# Tuning a minibinder against 6-carboxy-5,6,7,8-tetrahydropterin synthase

A phenylalanine in a loop gave this site its character, offering an aromatic ring beside a stretch of strand rich in alanine and histidine. The target was 6-carboxy-5,6,7,8-tetrahydropterin synthase from Myxococcota, and the binder was a 66-residue miniprotein.

Target sequence: MWEISQETCFAAAHQLRLAPGEGERLHGHNWRVKATVRASRLDDRGFVLDFNDLGRILRELVEPYEHVFLNEIAPYDDVNPSAENIARVVADALAAKIDDARVSVNRVELWENDTCAATYFRS

Starting binder: GIEISINVVFKYDENGNPTRAQVVVIRFKRNENGRLEFASVASATLELDGEDDLEKILDAIERLLQ

Predicted starting complex, target first:
């Protein structure tokens, strides 16, 4: 079993819809996104995937998030744009593009800052 | 590149008339590598009644940009 990872980033604001009495959280972050992909066997060149291909696909997936108020874009106009939900949405979208019999997206880590992160693990 | 993003989010009544607006202003700043990074965010919520709605929104934007 092998893993490879790639990272990208985006700057965006979000507002969390909290329970009554909790107040709202309107914040912006320089988000970091790390995607990890697994393979049970390497390809003919000894790769899980080309790092540049993984990086390009991940960049394309988060480009719509760059410099926006996340609450205005799908699916965050419906689900809370928490780090947990963003990590899941990105992981599922990445898997739809790259998963096959040999290769699968394992997890996406989303960092709000240097110390706060959420990780979504795909089954 | 972009250093300010201004967003206006409307709520509507059952007849399709806007009744509330949230104005969100996001500021970004270029770092040493030229990347636009998050700097600050502020918002204002406005009640809309069909009288001077645009002027209310523009005033809120002006306040948030100060």
């Amino acid at each position: 079993m092998w893993e490879i990872s790639q990272e990208t980033c985006f700057a965006a604001a979000h507002q969390l819809r909290l329970a009554p009495g909790e107040g709202e959280r309107l914040h912006g972050h320089n988000w970091r996104v790390k995607a990890t992909v697994r393979a049970s066997r390497l390809d003919d060149r000894g790769f899980v995937l080309d790092f540049n291909d993984l990086g390009r696909i991940l960049r394309e997936l988060v480009e719509p998030y760059e410099h926006v108020f996340l609450n205005e874009i799908a699916p965050y106009d419906d689900v809370n744009p928490s780090a947990e939900n963003i990590a899941r949405v990105v992981a599922d979208a990445l898997a739809a593009k790259i998963d096959d019999a040999r290769v699968s997206v394992n997890r996406v880590e989303l960092w709000e800052n240097d110390t706060c992160a959420a990780t979504y693990f795909r089954s | 590149g972009i250093e300010i993003s201004i967003n206006v989010v409307f709520k509507y009544d059952e007849n399709g008339n806007p009744t509330r607006a949230q104005v969100v202003v996001i500021r970004f700043k270029r770092n040493e590598n030229g990347r636009l990074e998050f700097a600050s965010v502020a918002s204002a919520t406005l009640e809309l009644d069909g009288e001077d709605d645009l002027e209310k929104i523009l005033d809120a934007i002006e306040r948030l940009l100060q």

All structures and binding effects here were computed from predicted models, and none was measured.

The binder presented three strands. Asn7 and Val9 on the first, with Val24 and Ile26 on the second, surrounded the target's Phe69. On the third, Leu36 and Phe38 made backbone hydrogen bonds to the target. Each variant was compared with the baseline, the best design up to that point, and every mutation was in the binder.

## 1. p.Phe38Leu/p.Val41Leu

The pair p.Phe38Leu/p.Val41Leu was predicted to weaken binding greatly. Phe38 had lain against the target's Gly28 and His29, while Val41 met Ala13, Leu26 and His27. The variant could not be placed reliably. Glycine leaves room for a flat ring, which leucine may cover poorly, although the longer side chain at 41 could also have mattered.

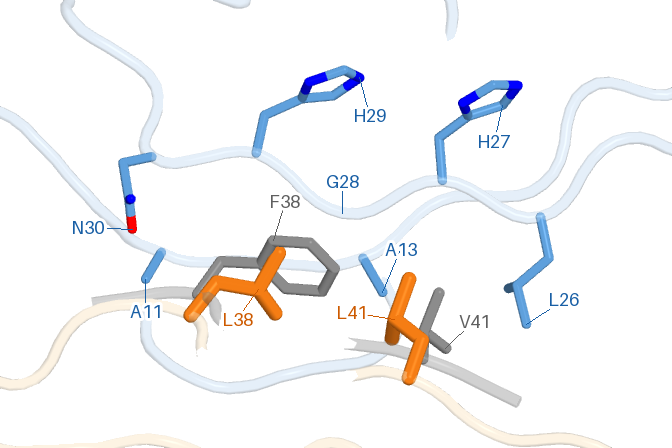
Binder mutations p.Phe38Leu/p.Val41Leu near target Ala13, Leu26, Gly28 and His29, with old side chains gray, new ones orange and target residues blue. Only one of the repeated predictions is pictured each time, with dashes for its possible hydrogen bonds; a bond that most other predictions lack is treated as absent in the text.

## 2. p.Val8Ile/p.Gln22Ser

With p.Val8Ile/p.Gln22Ser, predicted binding was reduced. Val8 had only grazed the target's Glu72, whereas Gln22 hydrogen-bonded to its Gln15. Serine was perhaps too short to reach that partner, but the variant's position was too uncertain to tell.

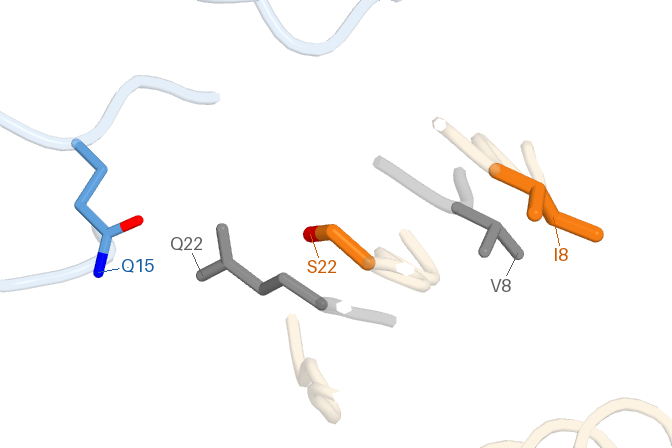
Mutations p.Val8Ile/p.Gln22Ser, shown with target Gln15.

## 3. p.Val8Ile/p.Arg35Leu

The modelled interface deteriorated with p.Val8Ile/p.Arg35Leu. Ile8 remained marginal, and Leu35 did not keep arginine's contact with the target's Cys9. Binder Ile26 gained contact with Val68, but Leu36 lost its backbone hydrogen bond to His67. Shortening residue 35 may have loosened this end of the strand.

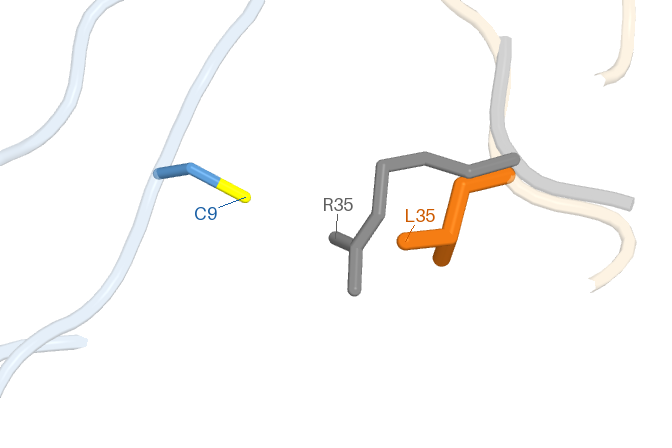
Mutation p.Arg35Leu beside target Cys9.

## 4. p.Gln22Leu/p.Ser43Lys

Predicted binding was essentially unchanged by p.Gln22Leu/p.Ser43Lys. Leu22 gave up the hydrogen bond to the target's Gln15 and settled against Phe69 and Glu72. Lys43 took over that bond and leaned on Leu26, which serine had only brushed.

Binder Ile26 also reached Val68 and Phe38 reached His27, while Leu36 lost its backbone bond to His67. Gains and losses apparently cancelled, and the baseline was retained.

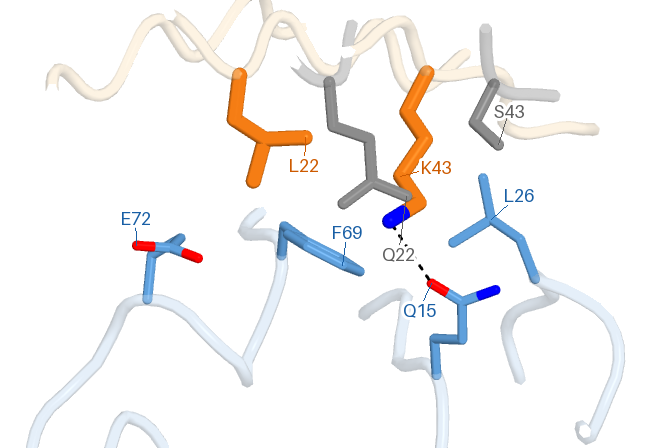
Mutations p.Gln22Leu/p.Ser43Lys with target Gln15, Leu26, Phe69 and Glu72.

## 5. p.Gln22Ala/p.Val41Tyr

Introducing p.Gln22Ala/p.Val41Tyr was predicted to diminish binding sharply, and no dependable arrangement emerged. Alanine could not supply the side-chain hydrogen bond to the target's Gln15. Tyrosine may also have been too bulky for valine's place among Ala13, Leu26 and His27.

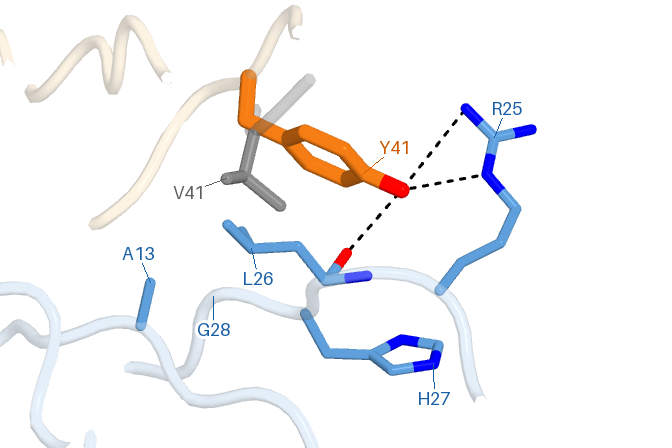
Mutation p.Val41Tyr near target Ala13, Leu26 and His27.

## 6. p.Val24Glu/p.Leu36Ile

For p.Val24Glu/p.Leu36Ile, the modelled interface deteriorated severely, leaving the binder's location unclear. Val24 had rested on the target's Phe69, and burying a carboxylate against an aromatic face is generally costly. Isoleucine also moved the side chain's branch nearer the backbone, possibly disturbing the fit that Leu36 had with His67.

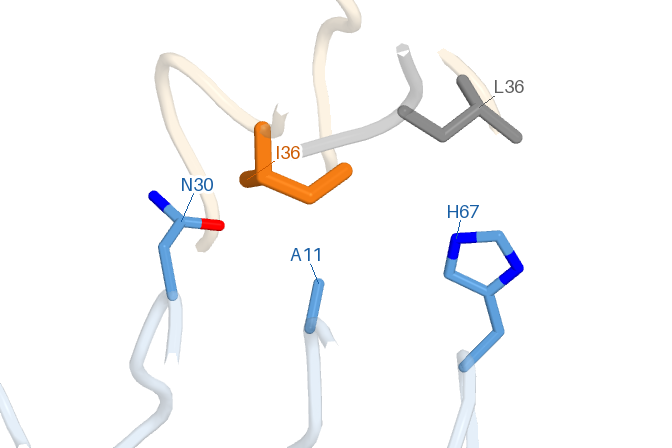
Mutation p.Leu36Ile near target Ala11, Asn30 and His67, with the variant superimposed on the baseline pose.

## 7. p.Val24Leu/p.Leu36Tyr

The combination p.Val24Leu/p.Leu36Tyr was predicted to weaken binding. Both side chains grew, at positions that had touched the target's Phe69 and His67 respectively. Crowding was a plausible cause, though no trustworthy model of the complex was available to check it.

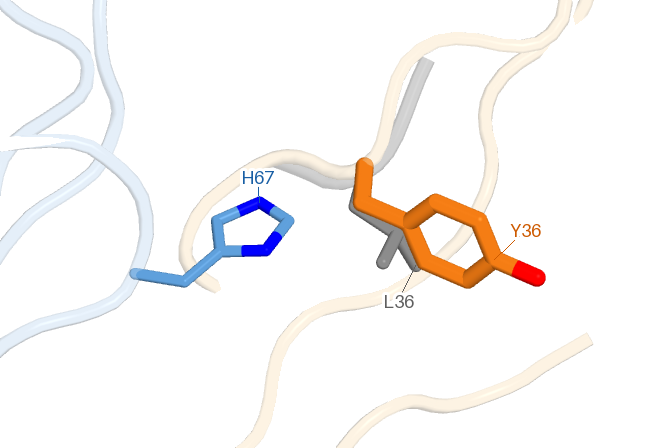
Mutation p.Leu36Tyr beside target His67.

## 8. p.Leu36Tyr/p.Phe38Ser

With p.Leu36Tyr/p.Phe38Ser, predicted binding was greatly reduced and the docking was uncertain. These positions had made the backbone hydrogen bonds to the target's His67 and Asn30. Such bonds need no particular side chain, but packing helps hold them in register, and serine offered little to replace the ring over Gly28 and His29.

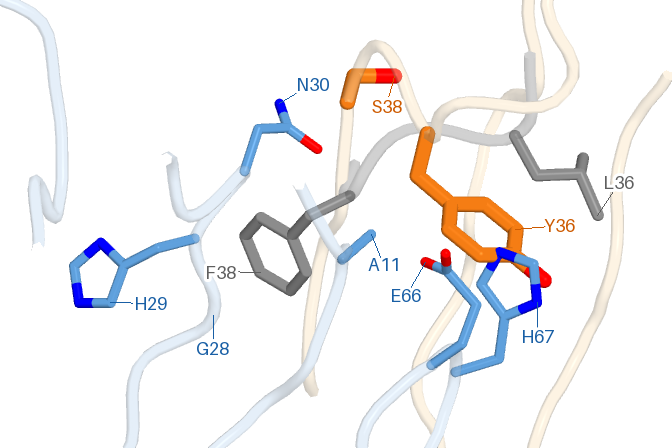
Mutations p.Leu36Tyr/p.Phe38Ser near target Gly28, His29, Asn30 and His67, overlaid on the baseline pose.

## 9. p.Val8Leu/p.Ile26Met

The modelled interface deteriorated under p.Val8Leu/p.Ile26Met, with no settled placement. Val8 had been peripheral, but Ile26 had bridged the target's Ala13 and Phe69. Flexible methionine may have filled that space less firmly than isoleucine, which also favors strands more strongly.

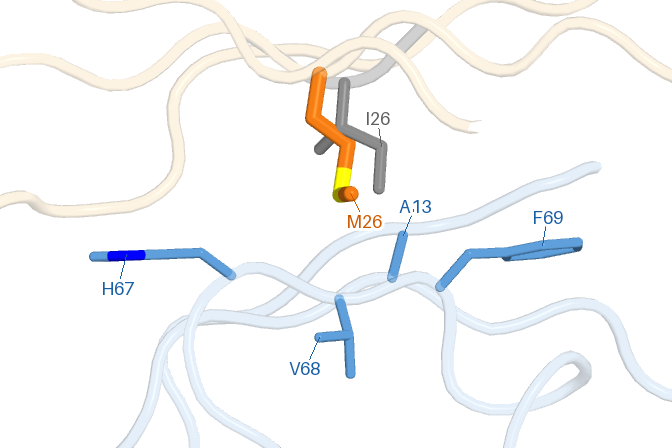
Mutation p.Ile26Met with target Ala13, His67, Val68 and Phe69.

## 10. p.Glu37Pro/p.Phe38Leu

Mutations p.Glu37Pro/p.Phe38Leu were predicted to diminish binding. Glu37 had touched the target's Asn30, to which Phe38 made its backbone bond. Proline lacks an amide hydrogen and tends to distort strands, and leucine removed the neighboring ring. Either could explain why the binder found no convincing position.

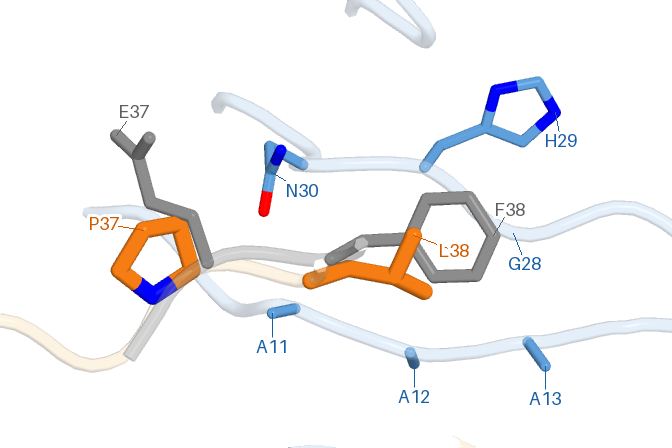
Mutations p.Glu37Pro/p.Phe38Leu near target Gly28, His29 and Asn30.

## 11. p.Ile26Val/p.Leu36Thr

After p.Ile26Val/p.Leu36Thr, predicted binding was much reduced and the complex was poorly defined. Both mutations removed nonpolar bulk, at 26 against the target's Ala13 and Phe69 and at 36 against His67. Valine and threonine suit strands well, so lost packing seemed a likelier cause than strand preference.

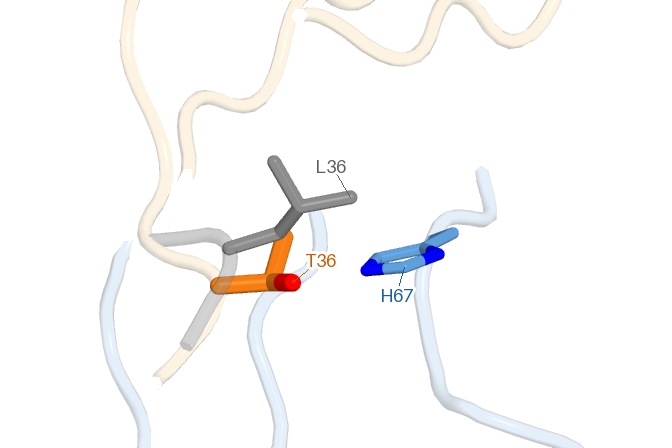
Mutation p.Leu36Thr beside target His67.

## 12. p.Val9Ala/p.Phe38Tyr

The pair p.Val9Ala/p.Phe38Tyr was predicted to weaken binding, and its contacts could not be read reliably. Alanine trimmed a side chain that had met the target's Phe69 and Glu72. Tyrosine kept a ring at 38 but added a hydroxyl that may have lacked room or a partner near Gly28 and His29.

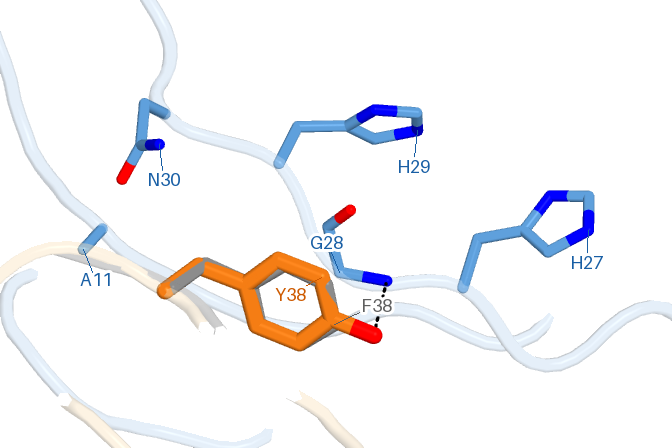
Mutation p.Phe38Tyr near target His27, Gly28, His29 and Asn30.

## 13. p.Val24Asp/p.Phe38Leu

With p.Val24Asp/p.Phe38Leu, the modelled interface deteriorated drastically and no credible complex formed. Aspartate, a poor strand former, put charge where valine had touched the target's Phe69. Leucine at 38 had now accompanied a loss with three different partners, which suggested that the ring mattered without proving it.

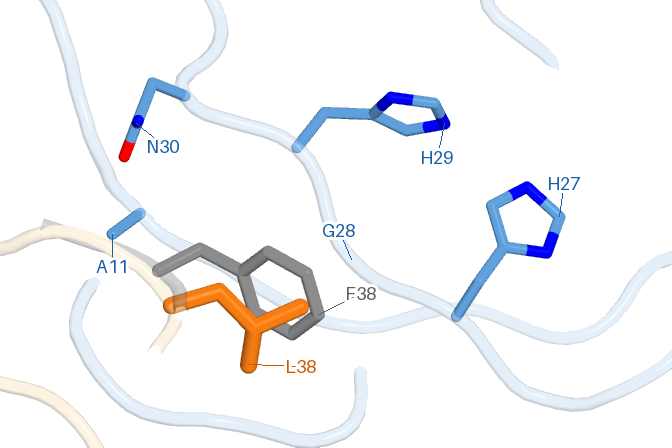
Mutation p.Phe38Leu with target Ala11, Gly28, His29 and Asn30.

## 14. p.Glu37Asp/p.Ser43Ala

Introducing p.Glu37Asp/p.Ser43Ala was predicted to strengthen binding. Asp37 kept both the negative charge and the contact with the target's Asn30, while Ala43, like serine, only skimmed Leu26. These unchanged contacts did not explain the gain. Both mutations entered the baseline.

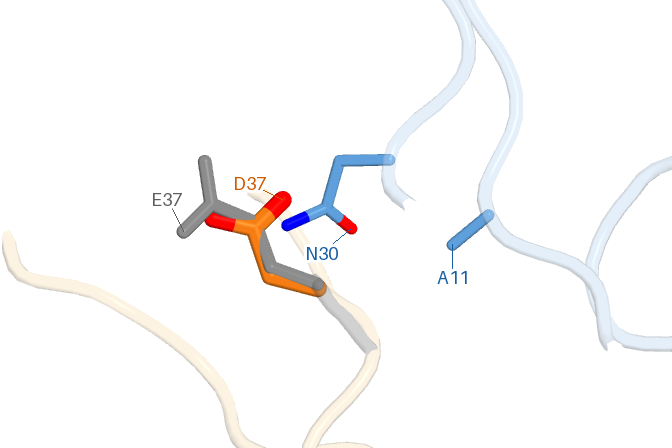
Mutation p.Glu37Asp near target Ala11 and Asn30.

## 15. p.Ser5Val/p.Leu46Val

With p.Ser5Val/p.Leu46Val, predicted binding was improved. Residue 5 stayed at the fringe of the target's His67, residue 46 still had no consistent target contact, and binder Asn7 lost touch with Glu72. The contacts offered no explanation, but valine's preference for strands may have steadied the binder's sheet. Both mutations were carried forward.

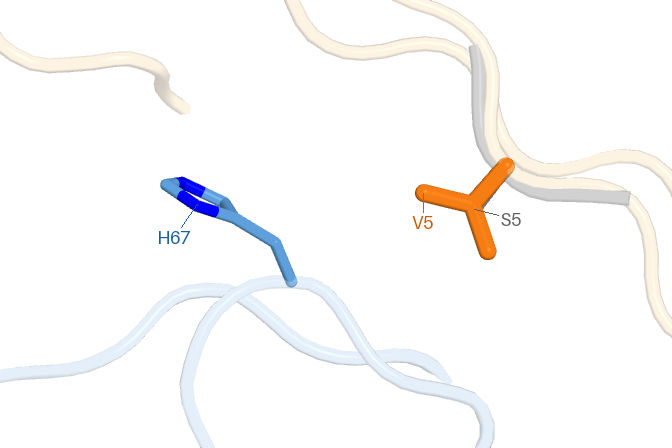
Mutation p.Ser5Val beside target His67.

## 16. p.Arg35Leu/p.Leu36Asn

The combination p.Arg35Leu/p.Leu36Asn was predicted to diminish binding greatly. In this baseline, Arg35 touched the target's Cys9 and formed a salt bridge with Glu66, and leucine kept neither interaction. Asn36 still met His67 but lost the backbone hydrogen bond. Together, the changes probably unfastened this end of the third strand.

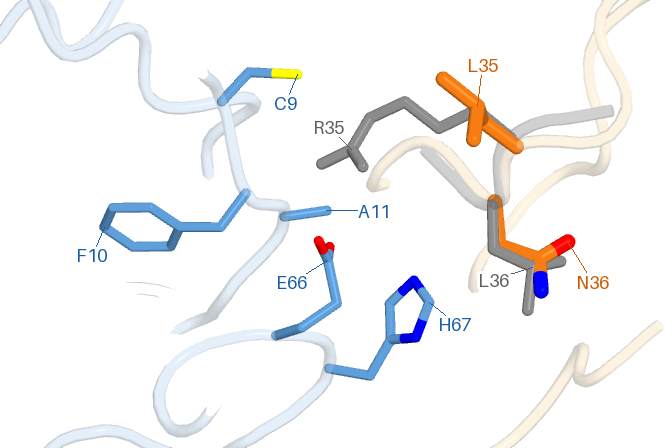
Mutations p.Arg35Leu/p.Leu36Asn near target Cys9, Glu66 and His67.

## 17. p.Asn7Tyr/p.Phe28Asn

Under p.Asn7Tyr/p.Phe28Asn, the modelled interface deteriorated severely, and the binder could not be positioned with assurance. Asn7 had touched the target's Phe69, while Phe28 had covered Ala11 and His67. Small, polar asparagine could hardly replace that cover, but this variant alone could not separate the two mutations.

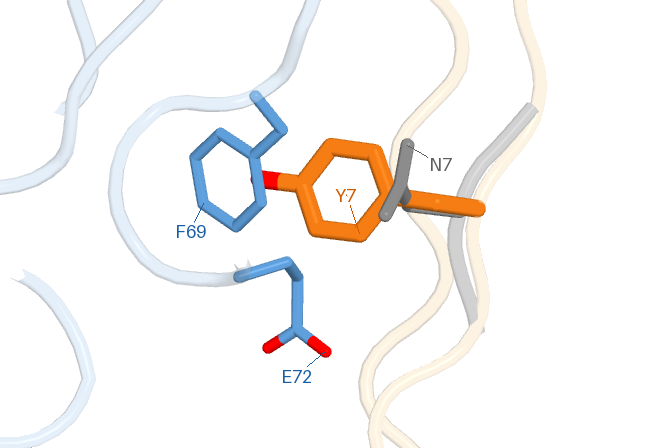
Mutation p.Asn7Tyr near target Phe69 and Glu72, with the variant aligned onto the baseline pose.

## 18. p.Leu36Phe/p.Phe38Val

For p.Leu36Phe/p.Phe38Val, predicted binding was sharply reduced, with no reliable docking. The pair added a ring beside the target's His67 and removed the one over Gly28 and His29. Both positions stayed hydrophobic, suggesting that shape mattered as well as nonpolar character.

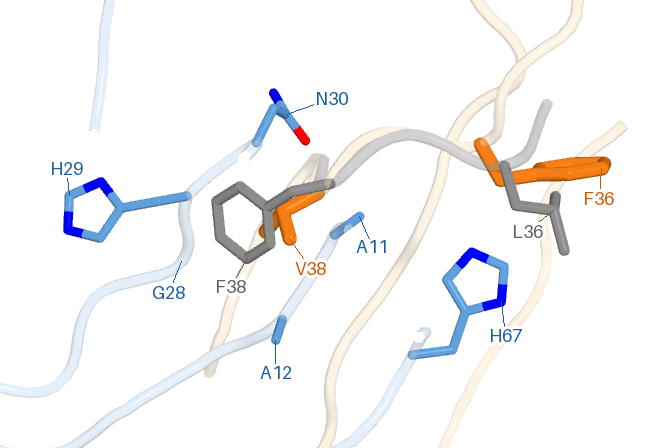
Mutations p.Leu36Phe/p.Phe38Val with target Gly28, His29, Asn30 and His67.

## 19. p.Asn7Tyr/p.Val9Ile

Mutations p.Asn7Tyr/p.Val9Ile were predicted to boost binding. Where asparagine had met only the target's Phe69, Tyr7 lay against Val68, Phe69 and Glu72 and hydrogen-bonded to the Phe69 backbone. Ile9 kept valine's contacts with Phe69 and Glu72.

The larger side chains probably enclosed the loop more fully, although their contributions were not separated. Tyrosine's presence here also pointed to p.Phe28Asn as the likelier problem in variant 17. Both mutations joined the baseline.

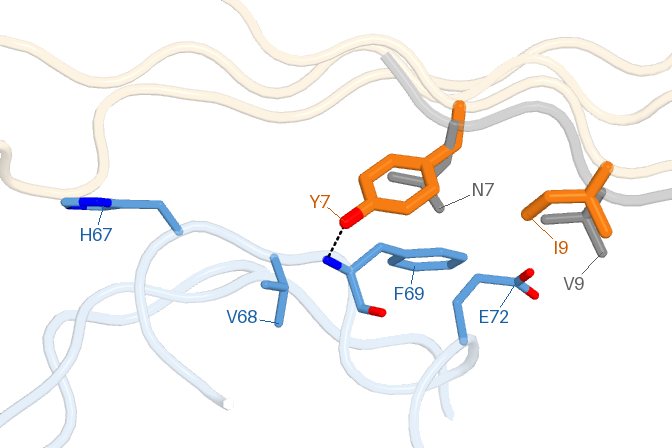
Mutations p.Asn7Tyr/p.Val9Ile with target His67, Val68, Phe69 and Glu72.

## What the predictions favor

Variant 19 was the best design overall, with a confidently modelled interface and far better predicted binding than the start. It carried p.Ser5Val/p.Asn7Tyr/p.Val9Ile/p.Glu37Asp/p.Ser43Ala/p.Leu46Val.

Final binder: GIEIVIYVIFKYDENGNPTRAQVVVIRFKRNENGRLDFASVAAATVELDGEDDLEKILDAIERLLQ

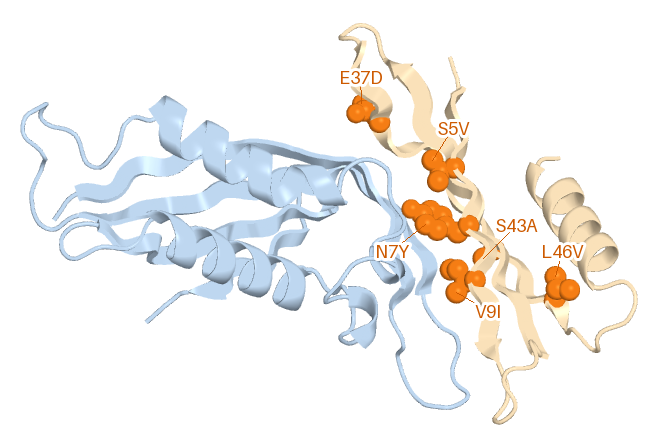
The whole final complex, with the target pale blue, the binder pale orange and side chains that differ from the start as orange spheres.

Because mutations came in pairs, preferences at single positions remained inferences. Around the target's Phe69, the predictions favored close, largely nonpolar packing from binder Tyr7, Ile9, Val24 and Ile26, with tyrosine also bonding to the loop backbone. Phe28 supplied an aromatic cover for the target's Ala11 and His67.

On the binder's third strand, they favored Leu36 against His67, Phe38 over Gly28 and His29, and a compact Val41 near Leu26. Every variant that replaced one of these fared worse. The best design also kept the backbone bonds to His67 and Asn30, a short acidic residue at 37, and a hydrogen bond from Gln22 to the target's Gln15. At the margins, it had valines at 5 and 46 and alanine at 43.

The predictions argued against acidic residues at binder position 24, smaller side chains at 9, 26 or 28, leucine at 35, proline at 37 and extra bulk at 41.